# A helical minibinder on a Sphingomonadaceae peptidase domain

The surface covered by the binder is a patchwork of loops, strand segments and a short helix, with charged and polar side chains scattered among nonpolar ones. It belongs to a peptidase S24/S26A/S26B/S26C domain-containing protein from Sphingomonadaceae. The binder has 84 residues and meets this surface with two helices.

Target sequence: MAFEQDAPKPSARELTVSATAENSVALRQVDLSYSMGPGANIDDYVEEGTLDFDASLLSRITRSPADRVFVASGAGDSMFPTMLDNDLVIVDTMQRTLNMQDRIWAISLYGAGAIKRLRAIGPDKVLVISDNKDVENQEVSAEDIYLLGRVVWLGRRL

Starting binder sequence: SNEELKKILSILYAIRKELMKQLKALNAEEVKVVYKKQEAEENGDKKEAEKYEKMDEIIEAKQKVVLVAWYITNDLIQKVKSML

Computed backbone of the complex, before any changes:
Amino acid sequence: MAFEQDAPKPSARELTVSATAENSVALRQVDLSYSMGPGANIDDYVEEGTLDFDASLLSRITRSPADRVFVASGAGDSMFPTMLDNDLVIVDTMQRTLNMQDRIWAISLYGAGAIKRLRAIGPDKVLVISDNKDVENQEVSAEDIYLLGRVVWLGRRL
Amino acid sequence: SNEELKKILSILYAIRKELMKQLKALNAEEVKVVYKKQEAEENGDKKEAEKYEKMDEIIEAKQKVVLVAWYITNDLIQKVKSML
């Protein structure tokens, strides 16, 4: 789905003061490996900075505003070959519903942030899937997972 | 005063915690519904699968309302913190 949203334009002075490129937005970049508390919301995680991203491309990726998405890296190899260690992902925090099987989510599980594929496998059970076949999947109670958002984009430097 | 702002902040934290609790309850309910939908699809019961699809749509509408309220509350928390 591609959708371009025309946000209300700031005054010419405000556009000049913006630190981003003219069609760019600054996205929060978050380190999911460090949480300051239970990790139940994105503000519990260490912010590594911002990434300037093309606003037009973002509007094709998600309908959510830029301040409701964040960037994370694919740390480690648990989602290999789907994600590589230095891949970047955009997480849409307005999508926090486990409404589709086998999608990739940013989650918090027992206070630890991770990027995993999820599948409902019982009325109260979720399978936390690592796409790397050398990494064991986890069966967890549905009430133990905090969904931080859905992974909606993957960028890879070659 | 800073004492009044800290009391307001305490109330906002309690509201945010309650909203997260509600979201988690809705997510847990959705896991059950999504599983039942999958089970119905595997059994070829299209009518039962459609029933659970519609139940999930209602849950999603509720989740959206709770999530919006959570963000409003969280934005207020950040605002009050900046005043301290």

Every structure here is computed, and every statement about binding rests on a prediction for the interface rather than a measurement. At each step a script makes one or two replacements in the incumbent, the best design so far, and the variant is compared with it.

## 1. K24E

With K24E in the first helix, the design scores far below the incumbent. The original lysine lies against target E143 and Y146 and hydrogen-bonds to the backbone of E143. Glutamate cannot donate such a bond, and it brings negative charge toward the acidic target pair E143 and D144. These are likely reasons for the loss, although the variant has no reliable docked structure in which to check them. K24 stays.

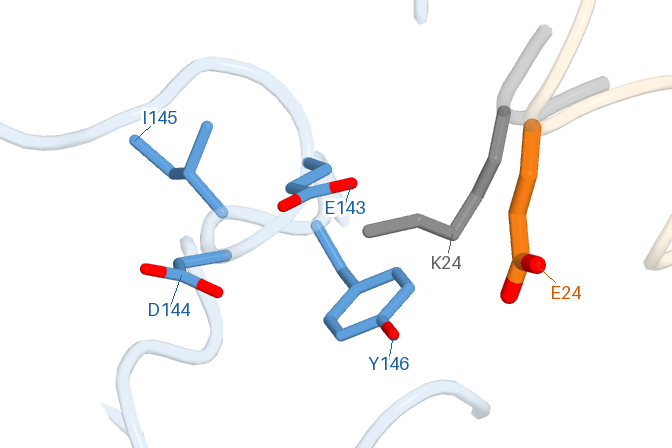
K24E beside target E143, D144, I145 and Y146, with the old side chain in gray, the new one in orange and the target's residues in blue. Only one of the repeated predictions is pictured each time, with dashes for its possible hydrogen bonds; only those that persist from model to model count as bonds in the text.

## 2. Q78K

Q78K, near the end of the second helix, leaves the modelled interaction about as strong as before. The glutamine only grazes target D43. Lysine forms a salt bridge with that aspartate but also comes close to the like charge of target R28, so attraction and repulsion may cancel. Elsewhere, binder V34 loses contact with target N99. The replacement is not kept.

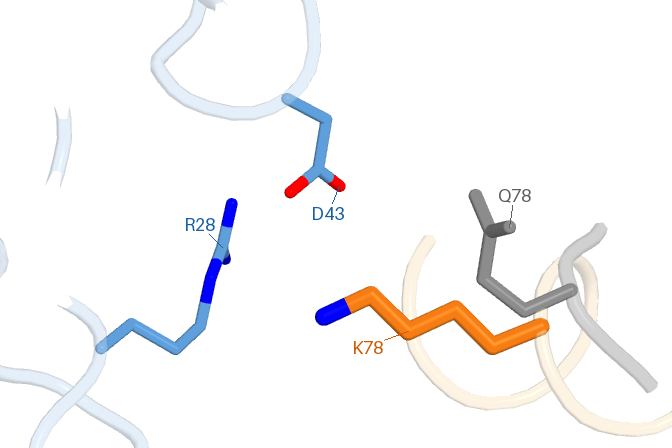
Q78K with target R28 and D43.

## 3. V31Y and V34I

Together, V31Y and V34I bring a large predicted loss. Binder V31 normally nestles against target V126 and A142, and the tyrosine keeps these contacts while extending to L98. Isoleucine at position 34 retains target N99 but loses Q101.

Nearby, binder E30 loses its packing on target T97 and L98 and its hydrogen bond to the L98 backbone. The larger side chains may be prying this part of the helix away, though neither can be blamed alone. Both valines remain.

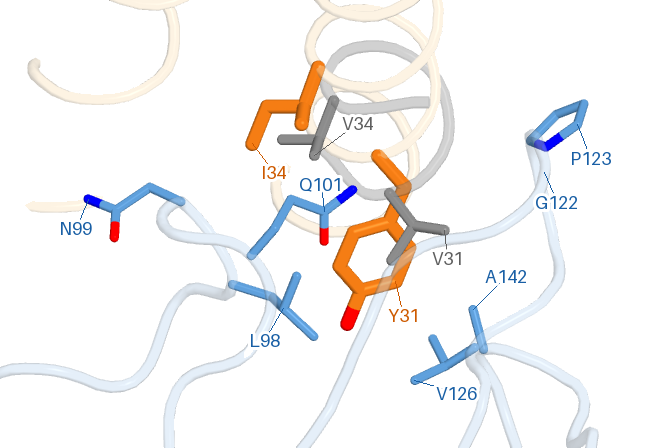
V31Y and V34I among target L98, N99, Q101, G122, P123, V126 and A142.

## 4. E30F and D75W

The variant carrying E30F and D75W underperforms the incumbent in silico by a wide margin. Binder E30 runs along the target loop from T97 to N99 and hydrogen-bonds to the L98 backbone, while D75, on the second helix, forms a salt bridge with target R68. The aromatic replacements can reproduce neither polar interaction, and both add bulk. The prediction settles on no dependable arrangement, leaving the share of each unknown. Neither is retained.

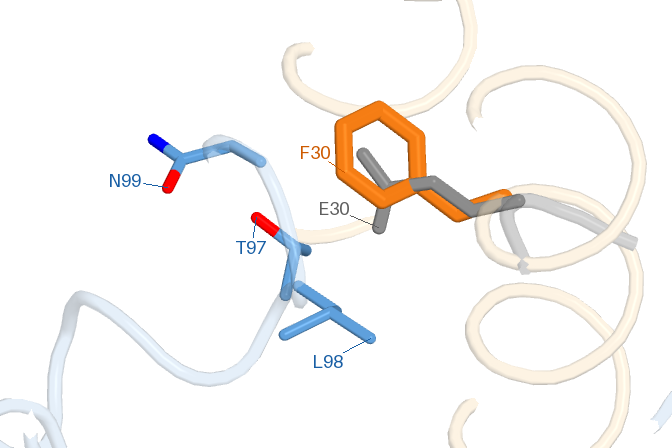
E30F next to target T97, L98 and N99.

## 5. A28H and Q38L

A28H and Q38L produce no appreciable predicted change. Alanine 28 hardly reaches target P123 and A142, whereas histidine rests on D124, A142 and E143. Leucine 38 still touches target Q101 but gives up the glutamine's hydrogen bonds to Q101 and R119. Binder V34 and Y35 also lose contact with target N99 and A120, respectively.

A gain at one site could be masking a loss at the other, or both could matter little. The incumbent stands.

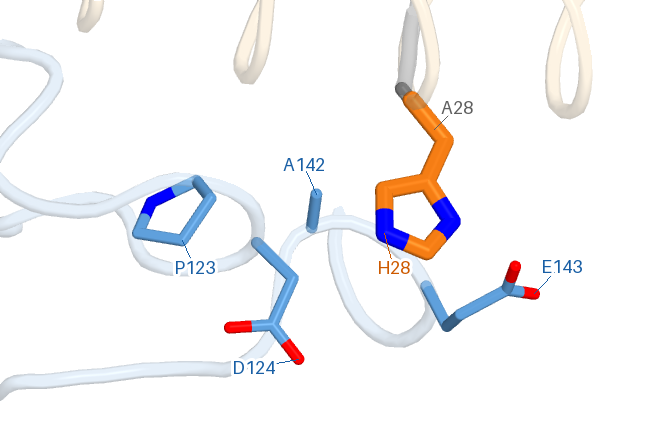
A28H with target P123, D124, A142 and E143.

## 6. Y35M and V68E

The modelled interaction gets much weaker with Y35M and V68E. The ring of binder Y35 covers the target stretch from A120 to P123, where G122 leaves room for a flat side chain to approach the backbone. Flexible methionine offers no comparable face. Binder V68 only brushes target M94, and glutamate would put a charge beside that nonpolar group. Either could be harmful, and the variant's placement is too uncertain to tell which. Both are discarded.

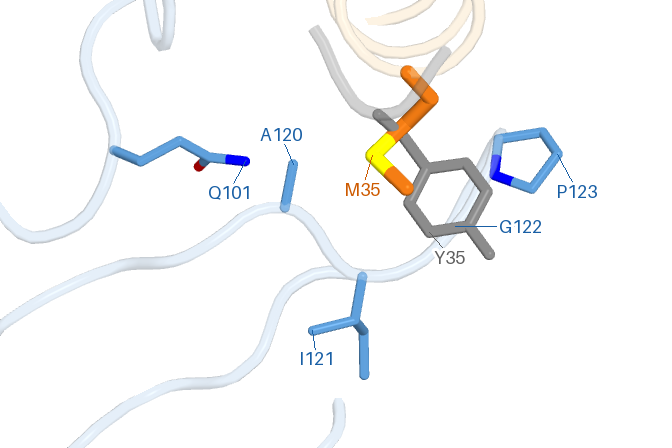
Y35M near target Q101, A120, I121, G122 and P123.

## 7. V31A and E60D

Combining V31A with E60D gives a design that scores far below the incumbent. Each replacement shortens a side chain. Alanine 31 only skims target V126, A142 and their surroundings, where valine was firmly seated. Aspartate 60 keeps the charge of glutamate but loses its close packing on target T97 and N99 and its hydrogen bond to N99. A new hydrogen bond from binder Q78 to target D43 does not compensate.

Read with step 3, this suggests that position 31 suits a medium-sized side chain, though both tests include a second replacement. The incumbent is unchanged.

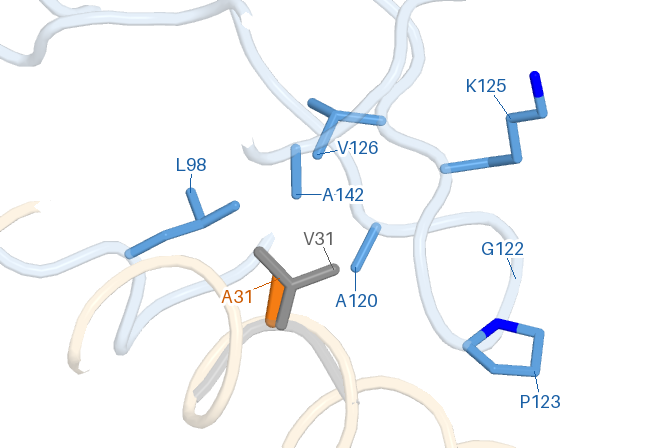
V31A among target L98, A120, G122, P123, K125, V126 and A142.

## 8. L23W

L23W on its own causes a large predicted loss. The leucine, in the first helix, makes only glancing contact with target R96, which might suggest room to grow. Yet with tryptophan the binder cannot be placed with confidence. The rigid indole may crowd the target or disturb the binder's own helix packing, but the contacts do not establish a cause. L23 stays.

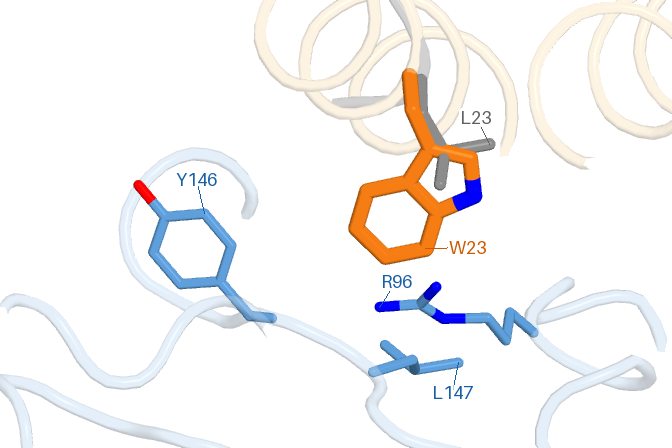
L23W with target R96, Y146 and L147.

## 9. Q38G

With Q38G, the design scores about level with the incumbent. The glutamine hydrogen-bonds to target Q101 and R119, and glycine keeps no persistent contact with the target at all. As in step 5, those bonds appear dispensable, perhaps because such polar groups are equally well satisfied by water. With nothing gained, Q38 is retained.

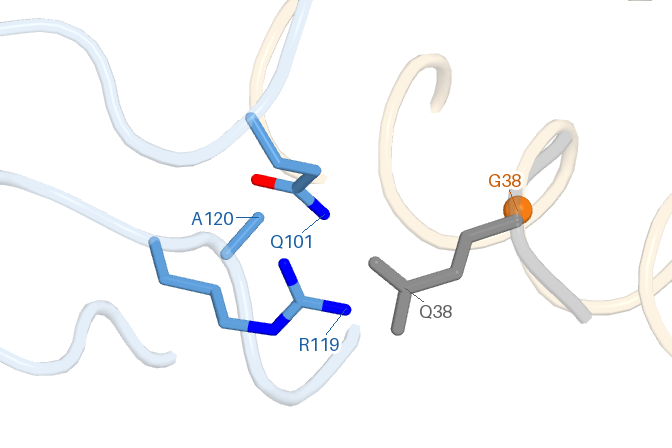
Q38G beside target Q101, R119 and A120.

## 10. N27D

N27D outperforms the incumbent in silico. The asparagine hydrogen-bonds to the backbone of target R96, whereas aspartate, nearly identical in shape, forms a salt bridge with the arginine's side chain. Supplying a complementary charge without extra bulk is the likely source of the gain.

Around it, binder L23 settles against target R96 and Q38 bonds to the backbone of target A120. Binder V34 loses contact with target Q101, and hydrogen bonds from binder Q38 to target R119 and from binder E60 to target N99 disappear. The N27D design becomes the incumbent.

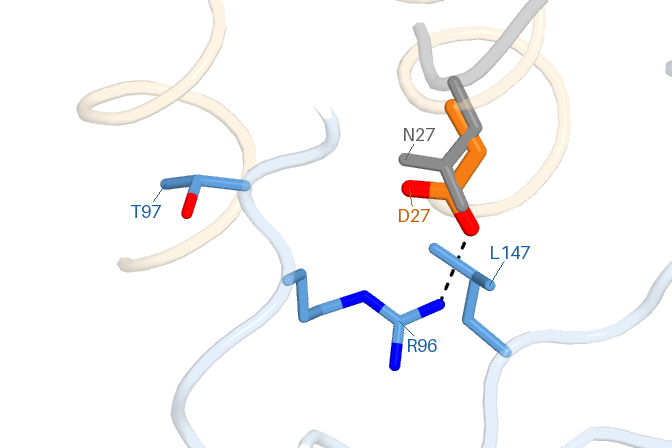
N27D with target R96, T97 and L147.

## 11. Y35I

Y35I makes the modelled interaction much weaker. The tyrosine's cover over target A120 to P123 is gone, and the binder adopts a different pose, in which the isoleucine has only a faint contact with target M94. This single replacement isolates the position as step 6 could not. Nonpolar character alone seems insufficient, and the broad ring probably helps fix the binder's orientation. Y35 stays.

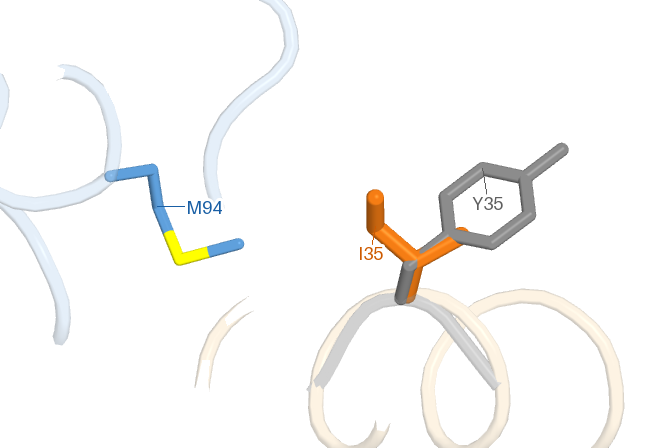
Y35I near target M94, with the old binder laid onto the new pose.

## 12. E30H and K32V

The pair E30H and K32V scores below the incumbent. Histidine 30 touches target T97 but loses the glutamate's packing and backbone hydrogen bond at L98. Valine 32 rests on target P123, as the lysine does, and binder E60 regains its hydrogen bond to target N99. The more visible change is at position 30, but the removal of the lysine's charge could also matter. Neither replacement is carried forward.

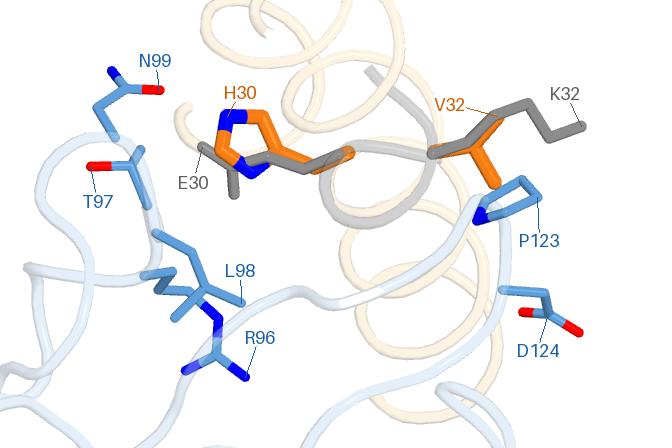
E30H and K32V with target R96, T97, L98, N99, P123 and D124.

## 13. Y71G

Y71G yields neither a clear predicted gain nor a loss. The tyrosine, on the second helix, lies against target R68 and M94 and hydrogen-bonds to T93, while glycine scarcely reaches R68. Binder N74 also loses its hydrogen bond to target D43.

Other contacts appear: binder R16 meets target N41, the backbones of binder K32 and target P123 form a hydrogen bond, and binder E60 bonds to target N99. These may compensate, or Y71 may contribute less than its size suggests. The incumbent keeps it.

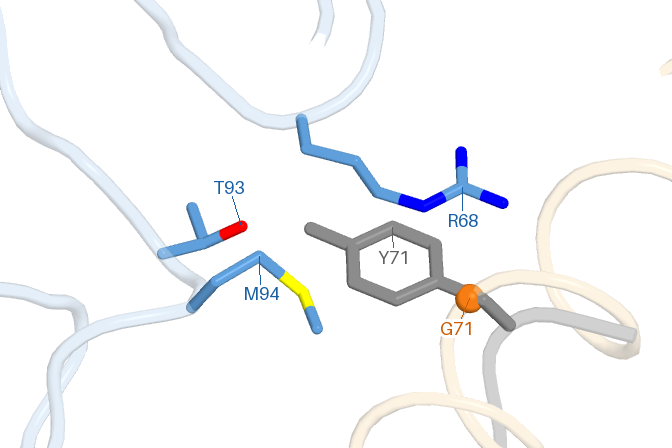
Y71G beside target R68, T93 and M94.

## 14. K24E and E53D

K24E, this time with E53D, scores far below the incumbent. Glutamate 24 still touches target Y146 but loses the lysine's packing on E143 and its hydrogen bonds to the backbone of E143 and I145. Binder E53 has only a marginal contact with target N99, which aspartate does not maintain. Binder M20 also leaves target A40, and Q38 loses its bond to target A120.

Since K24E alone gives a large predicted loss in step 1, it is the probable cause here. Both replacements are dropped.

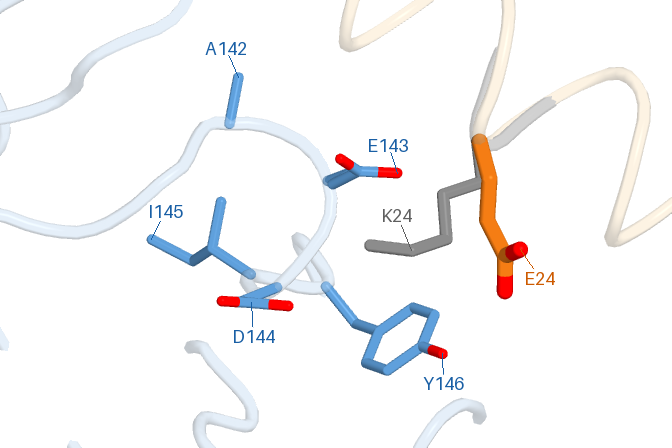
K24E with target A142, E143, D144, I145 and Y146.

## 15. A28I and E30M

A28I with E30M delivers a predicted gain. Isoleucine 28 sits against target A142 and E143, filling space that alanine leaves open. Methionine 30 gives up the glutamate's contacts with target L98, including the backbone hydrogen bond, and lies along T97 and N99.

The first helix seems to seat more closely: binder K24 adds a hydrogen bond to the backbone of target A142, V31 reaches target D124, and K32 bonds backbone to backbone with target P123. Binder Y35 and Q38 lose their contacts with target A120.

Neither replacement is tested alone, so the credit is shared. The result does show that the bond to L98 is not essential, and rigid rings may simply fit position 30 less well than flexible chains. Both replacements join N27D in the new incumbent.

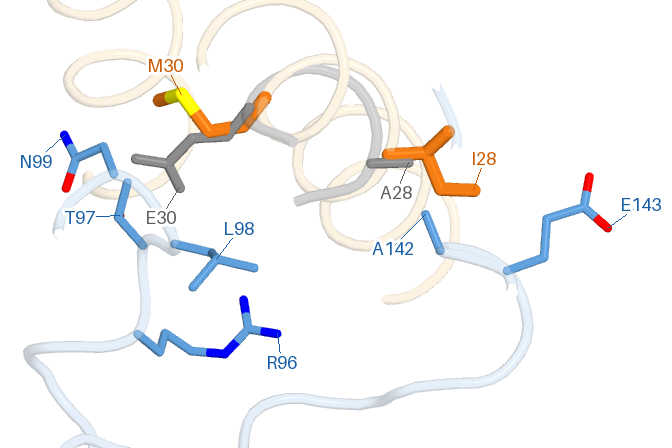
E30M and A28I with target R96, T97, L98, N99, A142 and E143.

## 16. Q38T and W70D

Q38T and W70D leave the design roughly even with the incumbent in silico. Threonine 38 keeps the hydrogen bond to target Q101 but not the one to R119. Aspartate 70 barely reaches target N41, on which the tryptophan rests.

Binder R16 gains a salt bridge with target D43, and V34 and Y35 pick up target L98 and A120. Meanwhile binder L23 and D27 lose their contacts with target R96, including the salt bridge, and M30 leaves target T97. The exchanges may balance, and the incumbent stands.

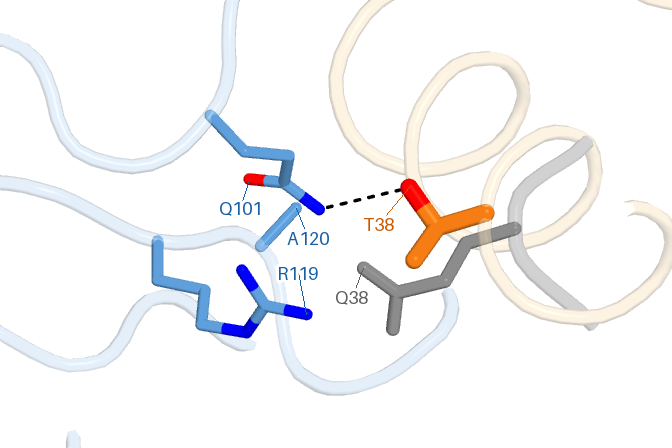
Q38T beside target Q101, R119 and A120.

## The resulting design

The best design comes from step 15 and carries N27D, A28I and E30M. It scores far above the starting binder, and its interface is predicted with confidence.

Final binder sequence: SNEELKKILSILYAIRKELMKQLKALDIEMVKVVYKKQEAEENGDKKEAEKYEKMDEIIEAKQKVVLVAWYITNDLIQKVKSML

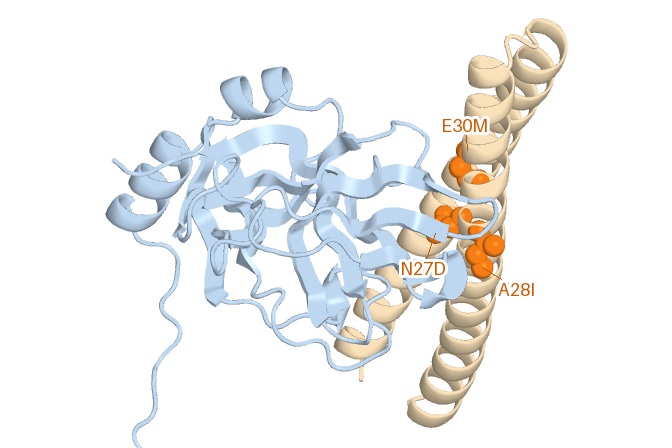
The whole final complex, with the target in pale blue, the binder in pale orange and the side chains that differ from the start as orange spheres.

## What this target asks of a binder

The predictions favor an interface carried mainly by the first helix. The clearest preferences are lysine at binder position 24, donating hydrogen bonds to the target backbone around E143, aspartate at 27, pairing with target R96, and a flat tyrosine ring at 35, covering target I121 to P123. With less direct evidence, they favor valine at 31 against target V126 and A142, and isoleucine at 28 together with methionine at 30.

On the second helix, binder E60 bonds to target N99 and D75 pairs with target R68. Both are worth keeping provisionally, since each is replaced only in a pair that brings a large predicted loss. Binder positions 38, 70, 71 and 78 appear tolerant, despite the contacts made there.

The predictions argue against negative charge at binder position 24, tryptophan at 23 and an aliphatic substitute at 35. More tentatively, they disfavor rings at 30 and side chains much larger or smaller than valine at 31.